Substitutions in a nanobody modeled against a bacterial HPt domain

The target was a bacterial protein containing a histidine phosphotransfer (HPt) domain, and the sequence used may cover only one domain of it. The site examined was a mostly helical surface with both hydrophobic and charged side chains.

Target sequence: MAIYYSLENLREIAEGDEDFLKELANAFLEEIPIDLGSITEAIHNDNRELAYQFAHKMKPNIEMFGIDGLKEITIIEEWSKTSKNKATVLPNLENVLVTLNHVFDELREDFQL

Starting nanobody (VHH): DVQLVESGGGLVQPGGSLRLSCAASGFTFSDYSTGWFRQAPGKEREFIGAILFGISATYYAISERGRFTISRDNSKNTLYLQMNSLRPEDTAVYYCAAYSLPYSSLRIPSRYDYWGQGTLVTVSS

In silico complex, binder last:
Amino acid sequence: MAIYYSLENLREIAEGDEDFLKELANAFLEEIPIDLGSITEAIHNDNRELAYQFAHKMKPNIEMFGIDGLKEITIIEEWSKTSKNKATVLPNLENVLVTLNHVFDELREDFQL
Amino acid sequence: DVQLVESGGGLVQPGGSLRLSCAASGFTFSDYSTGWFRQAPGKEREFIGAILFGISATYYAISERGRFTISRDNSKNTLYLQMNSLRPEDTAVYYCAAYSLPYSSLRIPSRYDYWGQGTLVTVSS
Repeated sequence: MAIYYSLENLREIAEGDEDFLKELANAFLEEIPIDLGSITEAIHNDNRELAYQFAHKMKPNIEMFGIDGLKEITIIEEWSKTSKNKATVLPNLENVLVTLNHVFDELREDFQL
Repeated sequence: DVQLVESGGGLVQPGGSLRLSCAASGFTFSDYSTGWFRQAPGKEREFIGAILFGISATYYAISERGRFTISRDNSKNTLYLQMNSLRPEDTAVYYCAAYSLPYSSLRIPSRYDYWGQGTLVTVSS
């Protein structure tokens, strides 16, 4: 049983198609680490438009995989629309980084990827 | 208001190819999971495949491998279905659809929020 993600939402979508669940997990592992790197770079470079775009893109996947990080990514998304210093969201970014790296490890193990 | 408009249907010979388009207005395709269905005469609406919002995963239902490809051009707000090696049993009305909820089943037509009017594809010699 995974600690950092849940298949509950994905199984509802897939309706028992285990091959599709593996394809979703594989797609997550191929794309989300890149997005995570991109949002990290955007935040550090104070690129608000890119930070918003990547936070917005990542939100539905965080929710769909039942990952505890929706609040954190939403805070980053909202921050990108303000003039607040990037330091105010660095803890939120770190939380997302730690959580998603755990998810990557669990998905690789659980789906043999 | 929200509209989906399919185009590109028509008569094609067996073994031929068609590319269907679905143009969206009133919303942005890239913010939704979007896909294709078809309905052959006397049959129920059949799921073909969909592109999920947020990841580039394209899920295909039971179909001939390598025959159908779904793609999306976000700059044109358009979803595509490339169909190759067409057979008479591919004759159907083809629909594009979109849904906003990540928890909805991709295969169930009633879960989709928006539908196009359909475009007829006839495969016959």

All structures and effects on binding were computed, and none was tested by experiment. Residues are numbered sequentially along each chain, not by an antibody scheme. Every substitution was in one of the binder's loops, CDR1, CDR2 or CDR3. Each mutant was made from, and compared with, the best design up to that point, called the working design. Initially this was the starting nanobody, which could not be placed reliably on the target.

Mutant 1. Given F53W in CDR2, the mutant was expected to roughly equal the starting design in binding the target. Exchanging one aromatic ring for a larger one left the binder's position uncertain, so there were no dependable contacts to interpret. The substitution was not kept.

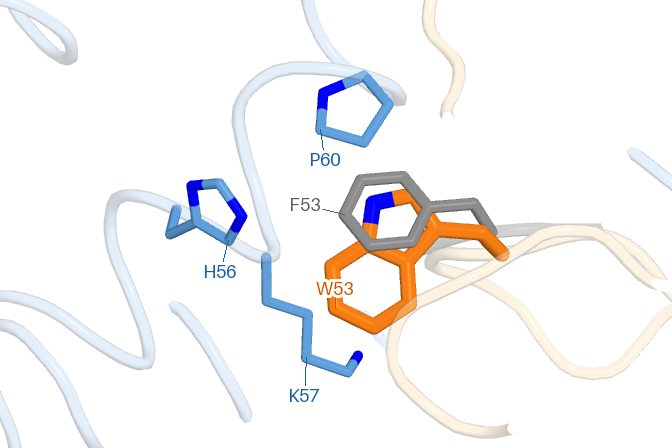
F53W near target H56, K57 and P60, with the old side chain in gray, the new one in orange and target residues in blue. Only one of the repeated predictions is pictured each time, with dashes for its possible hydrogen bonds; some don't hold up in repeat predictions, and the text doesn't count them.

Mutant 2. The S104G mutant, altered in CDR3, was predicted to bind more tightly than the working design. The complex could now be modeled with confidence, and the backbone of G104 formed a hydrogen bond to target E12. Glycine allows backbone angles that other residues disfavor, which may have helped the loop settle against this helix. This mutant became the working design.

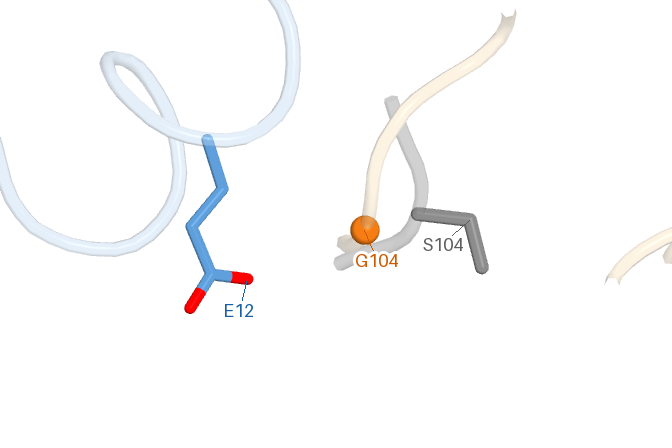
S104G beside target E12.

Mutant 3. With L52S and G54Q engineered into CDR2, the binder was predicted to be a far looser partner. L52 had rested against target F20 and L24, and the G54 backbone had hydrogen-bonded to target K57 and N61. The mutant had no reliable binding arrangement. Serine may have covered the hydrophobic patch poorly, and glutamine may have crowded a close backbone approach, but their effects could not be separated. Both were discarded.

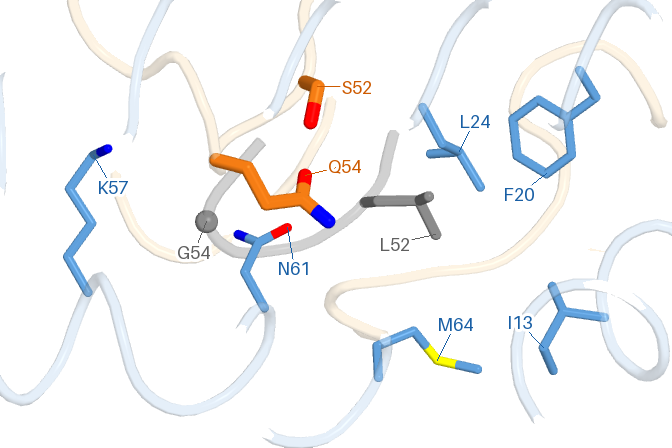
L52S and G54Q with target I13, F20, L24, K57, N61 and M64.

Mutant 4. I108R in CDR3 made little difference to predicted complex formation. Neither isoleucine nor arginine kept a consistent contact with the target, which probably explained the tolerance for such different chemistry. Elsewhere, binder I55 gained packing against target L24 and binder Y103 against target E63, without evident benefit. The working design was unchanged.

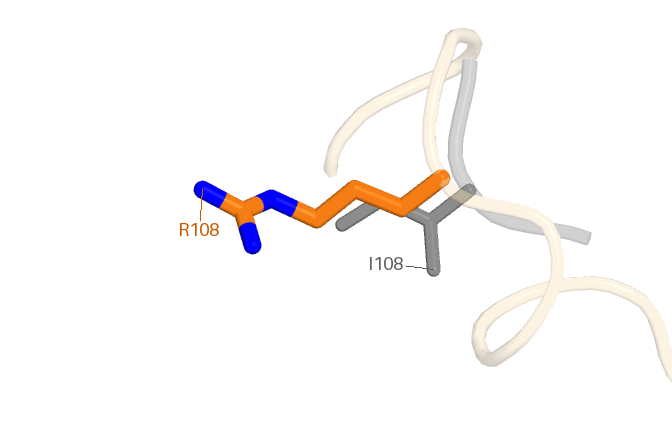
I108R, with no target residue near enough to be drawn.

Mutant 5. Given Y103Q in CDR3, the mutant was expected to bind about as well as the working design. The tyrosine had lain against target N9, whereas glutamine only grazed N9 and E63. Binder P102 also lost its packing against target P60. These contacts apparently contributed little in this setting, and Y103 was retained.

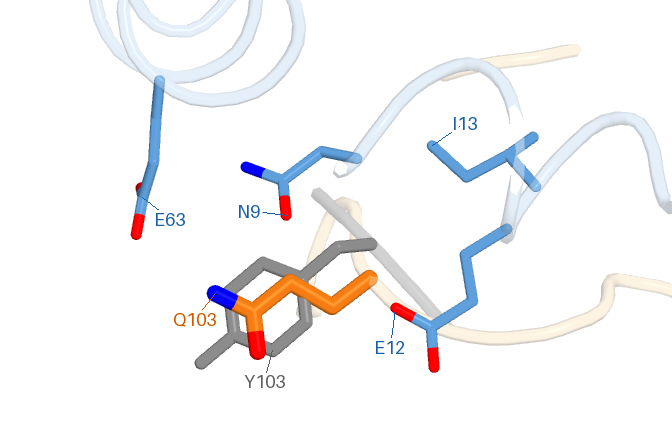
Y103Q among target N9, E12, I13 and E63.

Mutant 6. The mutant combining A57I in CDR2 with G104S and I108R in CDR3 was predicted to bind more tightly than the working design. A57 had reached only target F20, whereas the larger isoleucine also covered E23, L24 and A27. S104 lay against target E12 in place of glycine's backbone hydrogen bond, and R108 formed a salt bridge with target E15 where I108 had made no lasting contact. Binder Y59 exchanged packing for a hydrogen bond at target D17, and binder L52 lost its packing against target L24. Broader hydrophobic contact and charge pairing were both plausible contributors, although I108R alone had been neutral. All three substitutions were carried forward.

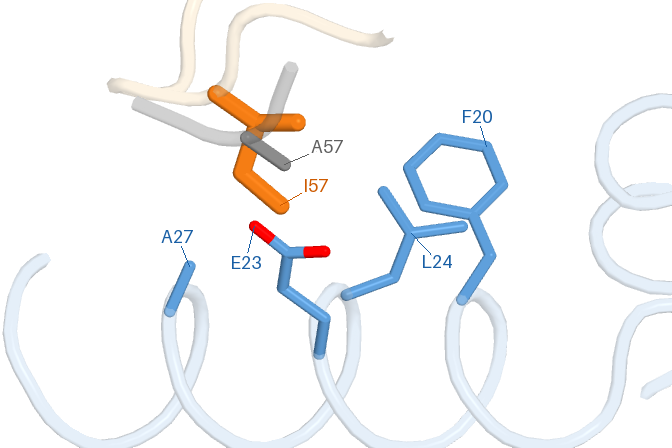
A57I against target F20, E23, L24 and A27.

Mutant 7. With F53P in CDR2 and L106I in CDR3, the binder was expected to be a tighter partner. F53 had contacted target H56 and P60, and proline kept only P60. Residue 106 lay against target I13 both before and after. Binder Y59 gained packing against target D17, as did binder Y103 against target N9. Proline and the branched isoleucine both restrict the backbone, so either may have improved loop shape. Both entered the working design.

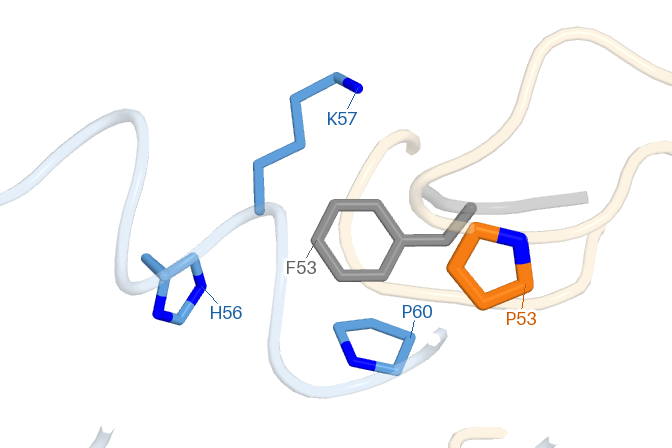
F53P beside target H56, K57 and P60.

Mutant 8. The predicted consequence of G54W, S56Y and I57H, all in CDR2, was a large loss in complex formation. Previously, the G54 backbone had hydrogen-bonded to target K57 and N61, S56 had bonded to target E31 through backbone and side chain, and I57 had covered target F20, E23 and L24. The mutant could not be positioned with confidence. The bulky rings probably did not fit this closely apposed segment, though no single one could be blamed. None was kept.

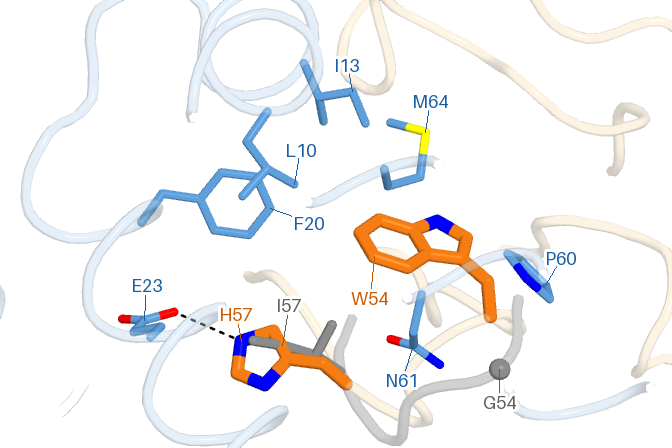
G54W and I57H with target L10, I13, F20, E23, P60, N61 and M64.

Mutant 9. Given P102A in CDR3, the mutant was expected to fall far short of the working design in binding. Proline had only brushed target I13 and M64, and alanine was similarly marginal at I13 and P60. Binder Y59 lost its packing against target D17. These small changes did not explain so large a loss, and proline may instead have held CDR3 in shape. P102 was retained.

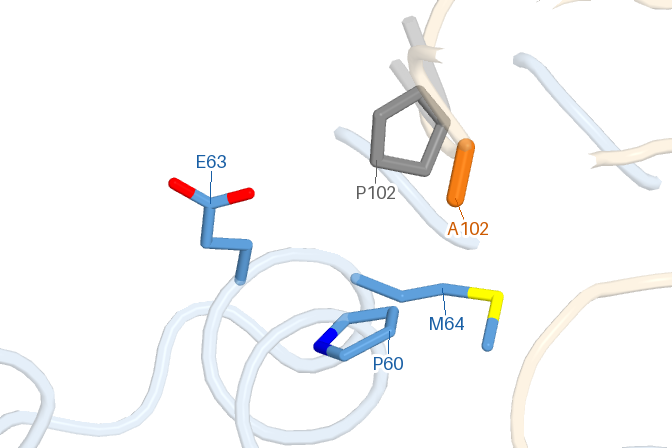
P102A near target P60, E63 and M64.

Mutant 10. The S104G mutant, which returned glycine to this CDR3 position, was predicted to bind more tightly than the working design. Serine and glycine both made only glancing contact with target E12 and I13, but binder R108 gained packing against target E15. Glycine had now been favored in two backgrounds, possibly through loop conformation, suggesting that mutant 6 had improved despite its serine. The substitution was carried forward.

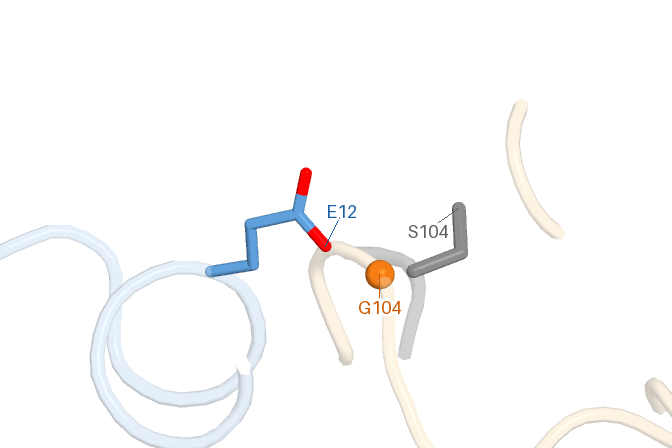
S104G next to target E12.

Mutant 11. With I57L engineered into CDR2, the binder was predicted to be an essentially unchanged partner. Leucine preserved isoleucine's contacts with target F20, E23 and L24 but not with A27. This patch appeared to accept either aliphatic side chain regardless of branching. The working design kept I57.

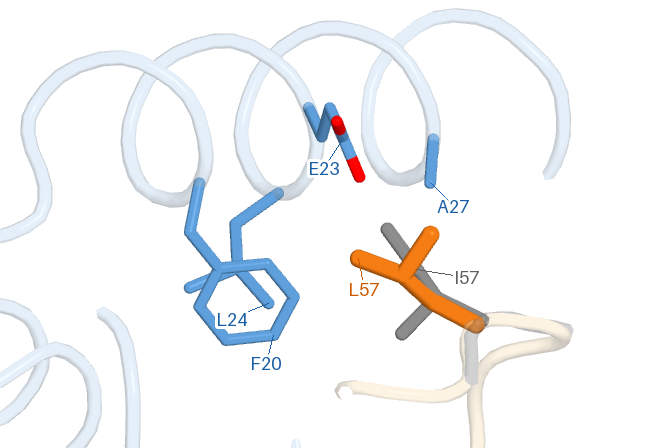
I57L against target F20, E23, L24 and A27.

Mutant 12. Together, S56P in CDR2 and Y103L in CDR3 caused a large predicted loss in binding. Proline, which lacks both a hydroxyl and a backbone NH, touched target E31 without serine's hydrogen bonds to it. Nearby, binder G54 lost its bond to target K57, and binder L52 and I55 lost packing against target L24 and F28, respectively. L103 contacted target N9 as tyrosine had. The contacts pointed toward disruption of CDR2, but neither substitution was tested alone. Both were rejected.

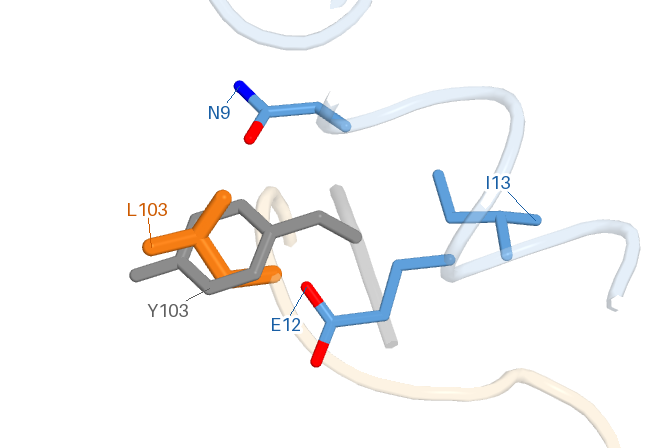
Y103L near target N9, E12 and I13.

Mutant 13. Given G104L in CDR3, the mutant was expected to fall short of the working design in binding. Despite its size, leucine only skimmed target E12 and I13, as glycine had. Binder L52, Y59 and R108 lost packing against target L24, D17 and E15, respectively. As with serine, a side chain here may have altered how the loop sat. G104 was retained.

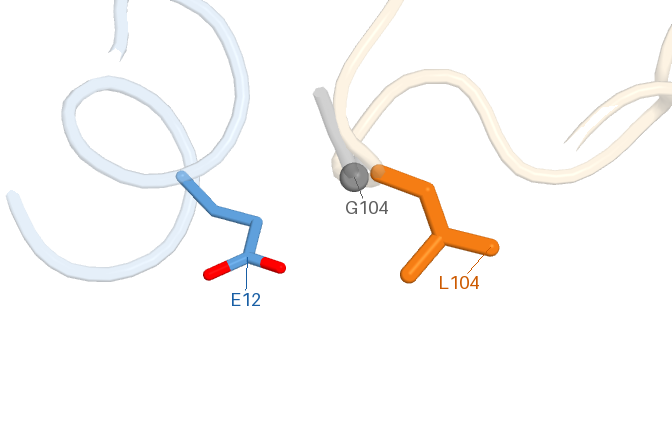
G104L beside target E12.

Mutant 14. The S33F mutant, altered in CDR1, was predicted to bind more tightly than the working design. Serine had made no sustained contact, whereas phenylalanine reached target I13 and M64. Binder L52 shifted its packing from target L24 to F20. The ring probably helped by covering nonpolar surface beyond the reach of serine. This mutant became the working design.

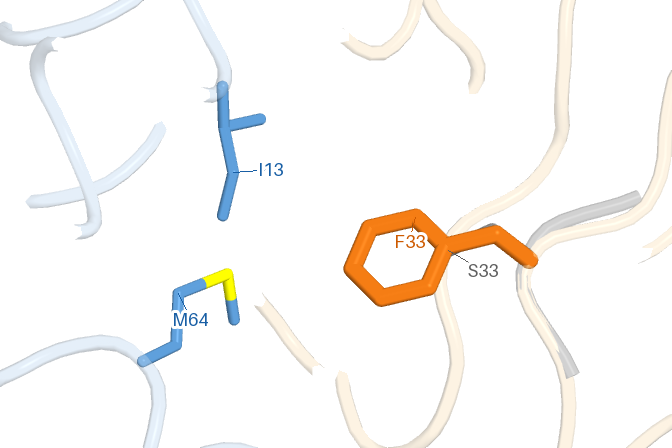
S33F with target I13 and M64.

Mutant 15. With D31N in CDR1 and P53D and Y59A in CDR2, the binder was expected to be a much looser partner. D31 had lain against and hydrogen-bonded to target H56, P53 had rested on target P60, and Y59 had bonded to target D17 while contacting D17 and F20. No trustworthy complex emerged for the mutant. Removing the tyrosine ring, placing a charge at a nonpolar contact or neutralizing D31 could each have contributed. None was carried forward.

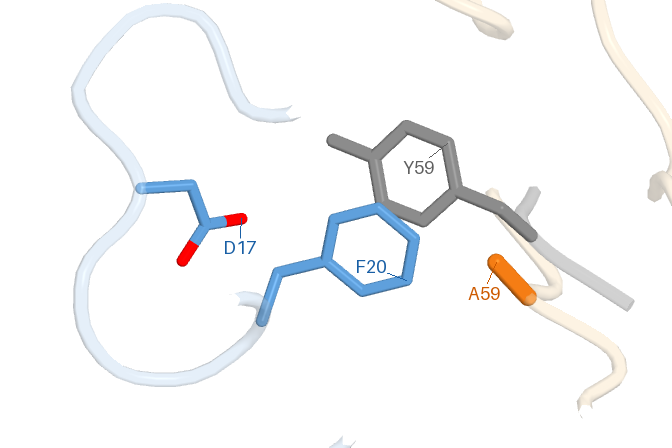
Y59A near target D17 and F20.

Mutant 16. F33H in CDR1 had no clear consequence for predicted complex formation. Histidine made lighter contact with target I13 and M64 than phenylalanine had. Binder S105 and R107 lost hydrogen bonds to the backbone of target E12 and E15, respectively, while binder L52 and P53 gained packing against target L24 and M64. These changes may have offset one another. F33 was retained.

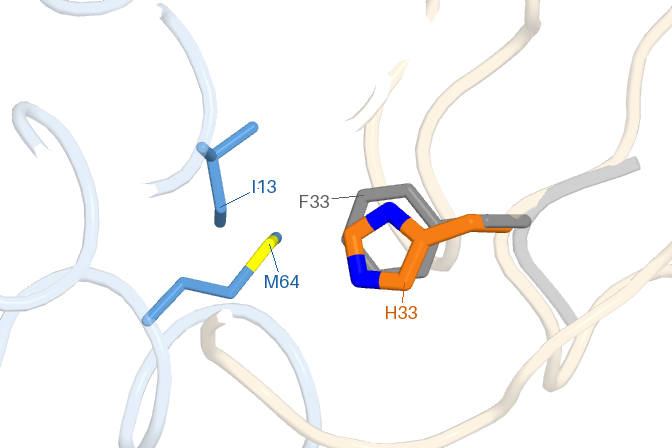
F33H with target I13 and M64.

The best design overall was mutant 14, which carried S33F, F53P, A57I, S104G, L106I and I108R. It was predicted to bind far better than the starting nanobody, and its interface was modeled with confidence.

Final sequence: DVQLVESGGGLVQPGGSLRLSCAASGFTFSDYFTGWFRQAPGKEREFIGAILPGISITYYAISERGRFTISRDNSKNTLYLQMNSLRPEDTAVYYCAAYSLPYGSIRRPSRYDYWGQGTLVTVSS

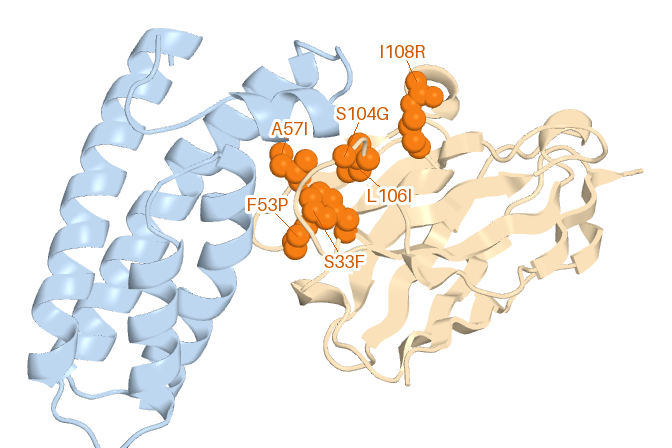
The whole final complex, with the target in pale blue, the binder in pale orange and side chains that differ from the start as orange spheres.

The predictions favored a binder with CDR2 fitted closely to the target. Binder G54 and S56 supplied hydrogen bonds to target K57, N61 and E31, a role that appeared to suit small residues. Hydrophobic binder L52, I55 and I57 covered the target patch of F20, L24, A27 and F28, with leucine serving about equally at 57. Binder P53 met target P60, and binder Y59 offered a ring to target F20 and a hydrogen bond to D17. In CDR1, D31 bonded to target H56, and position 33 favored a ring, phenylalanine or histidine, facing target I13 and M64.

In CDR3, the predictions favored proline at 102 and glycine at 104, probably for loop shape, while 103 tolerated glutamine. Binder S105, I106 and R107 hydrogen-bonded to the target backbone from E12 to E15, and binder R108 paired with target E15, although arginine alone had brought no gain. The single changes to avoid were alanine at 102 and serine or leucine at 104. Combinations that put bulk at 54, replaced S56, or made 52 or 53 polar were also strongly disfavored, including the one that removed Y59, although the share of each substitution remained unresolved.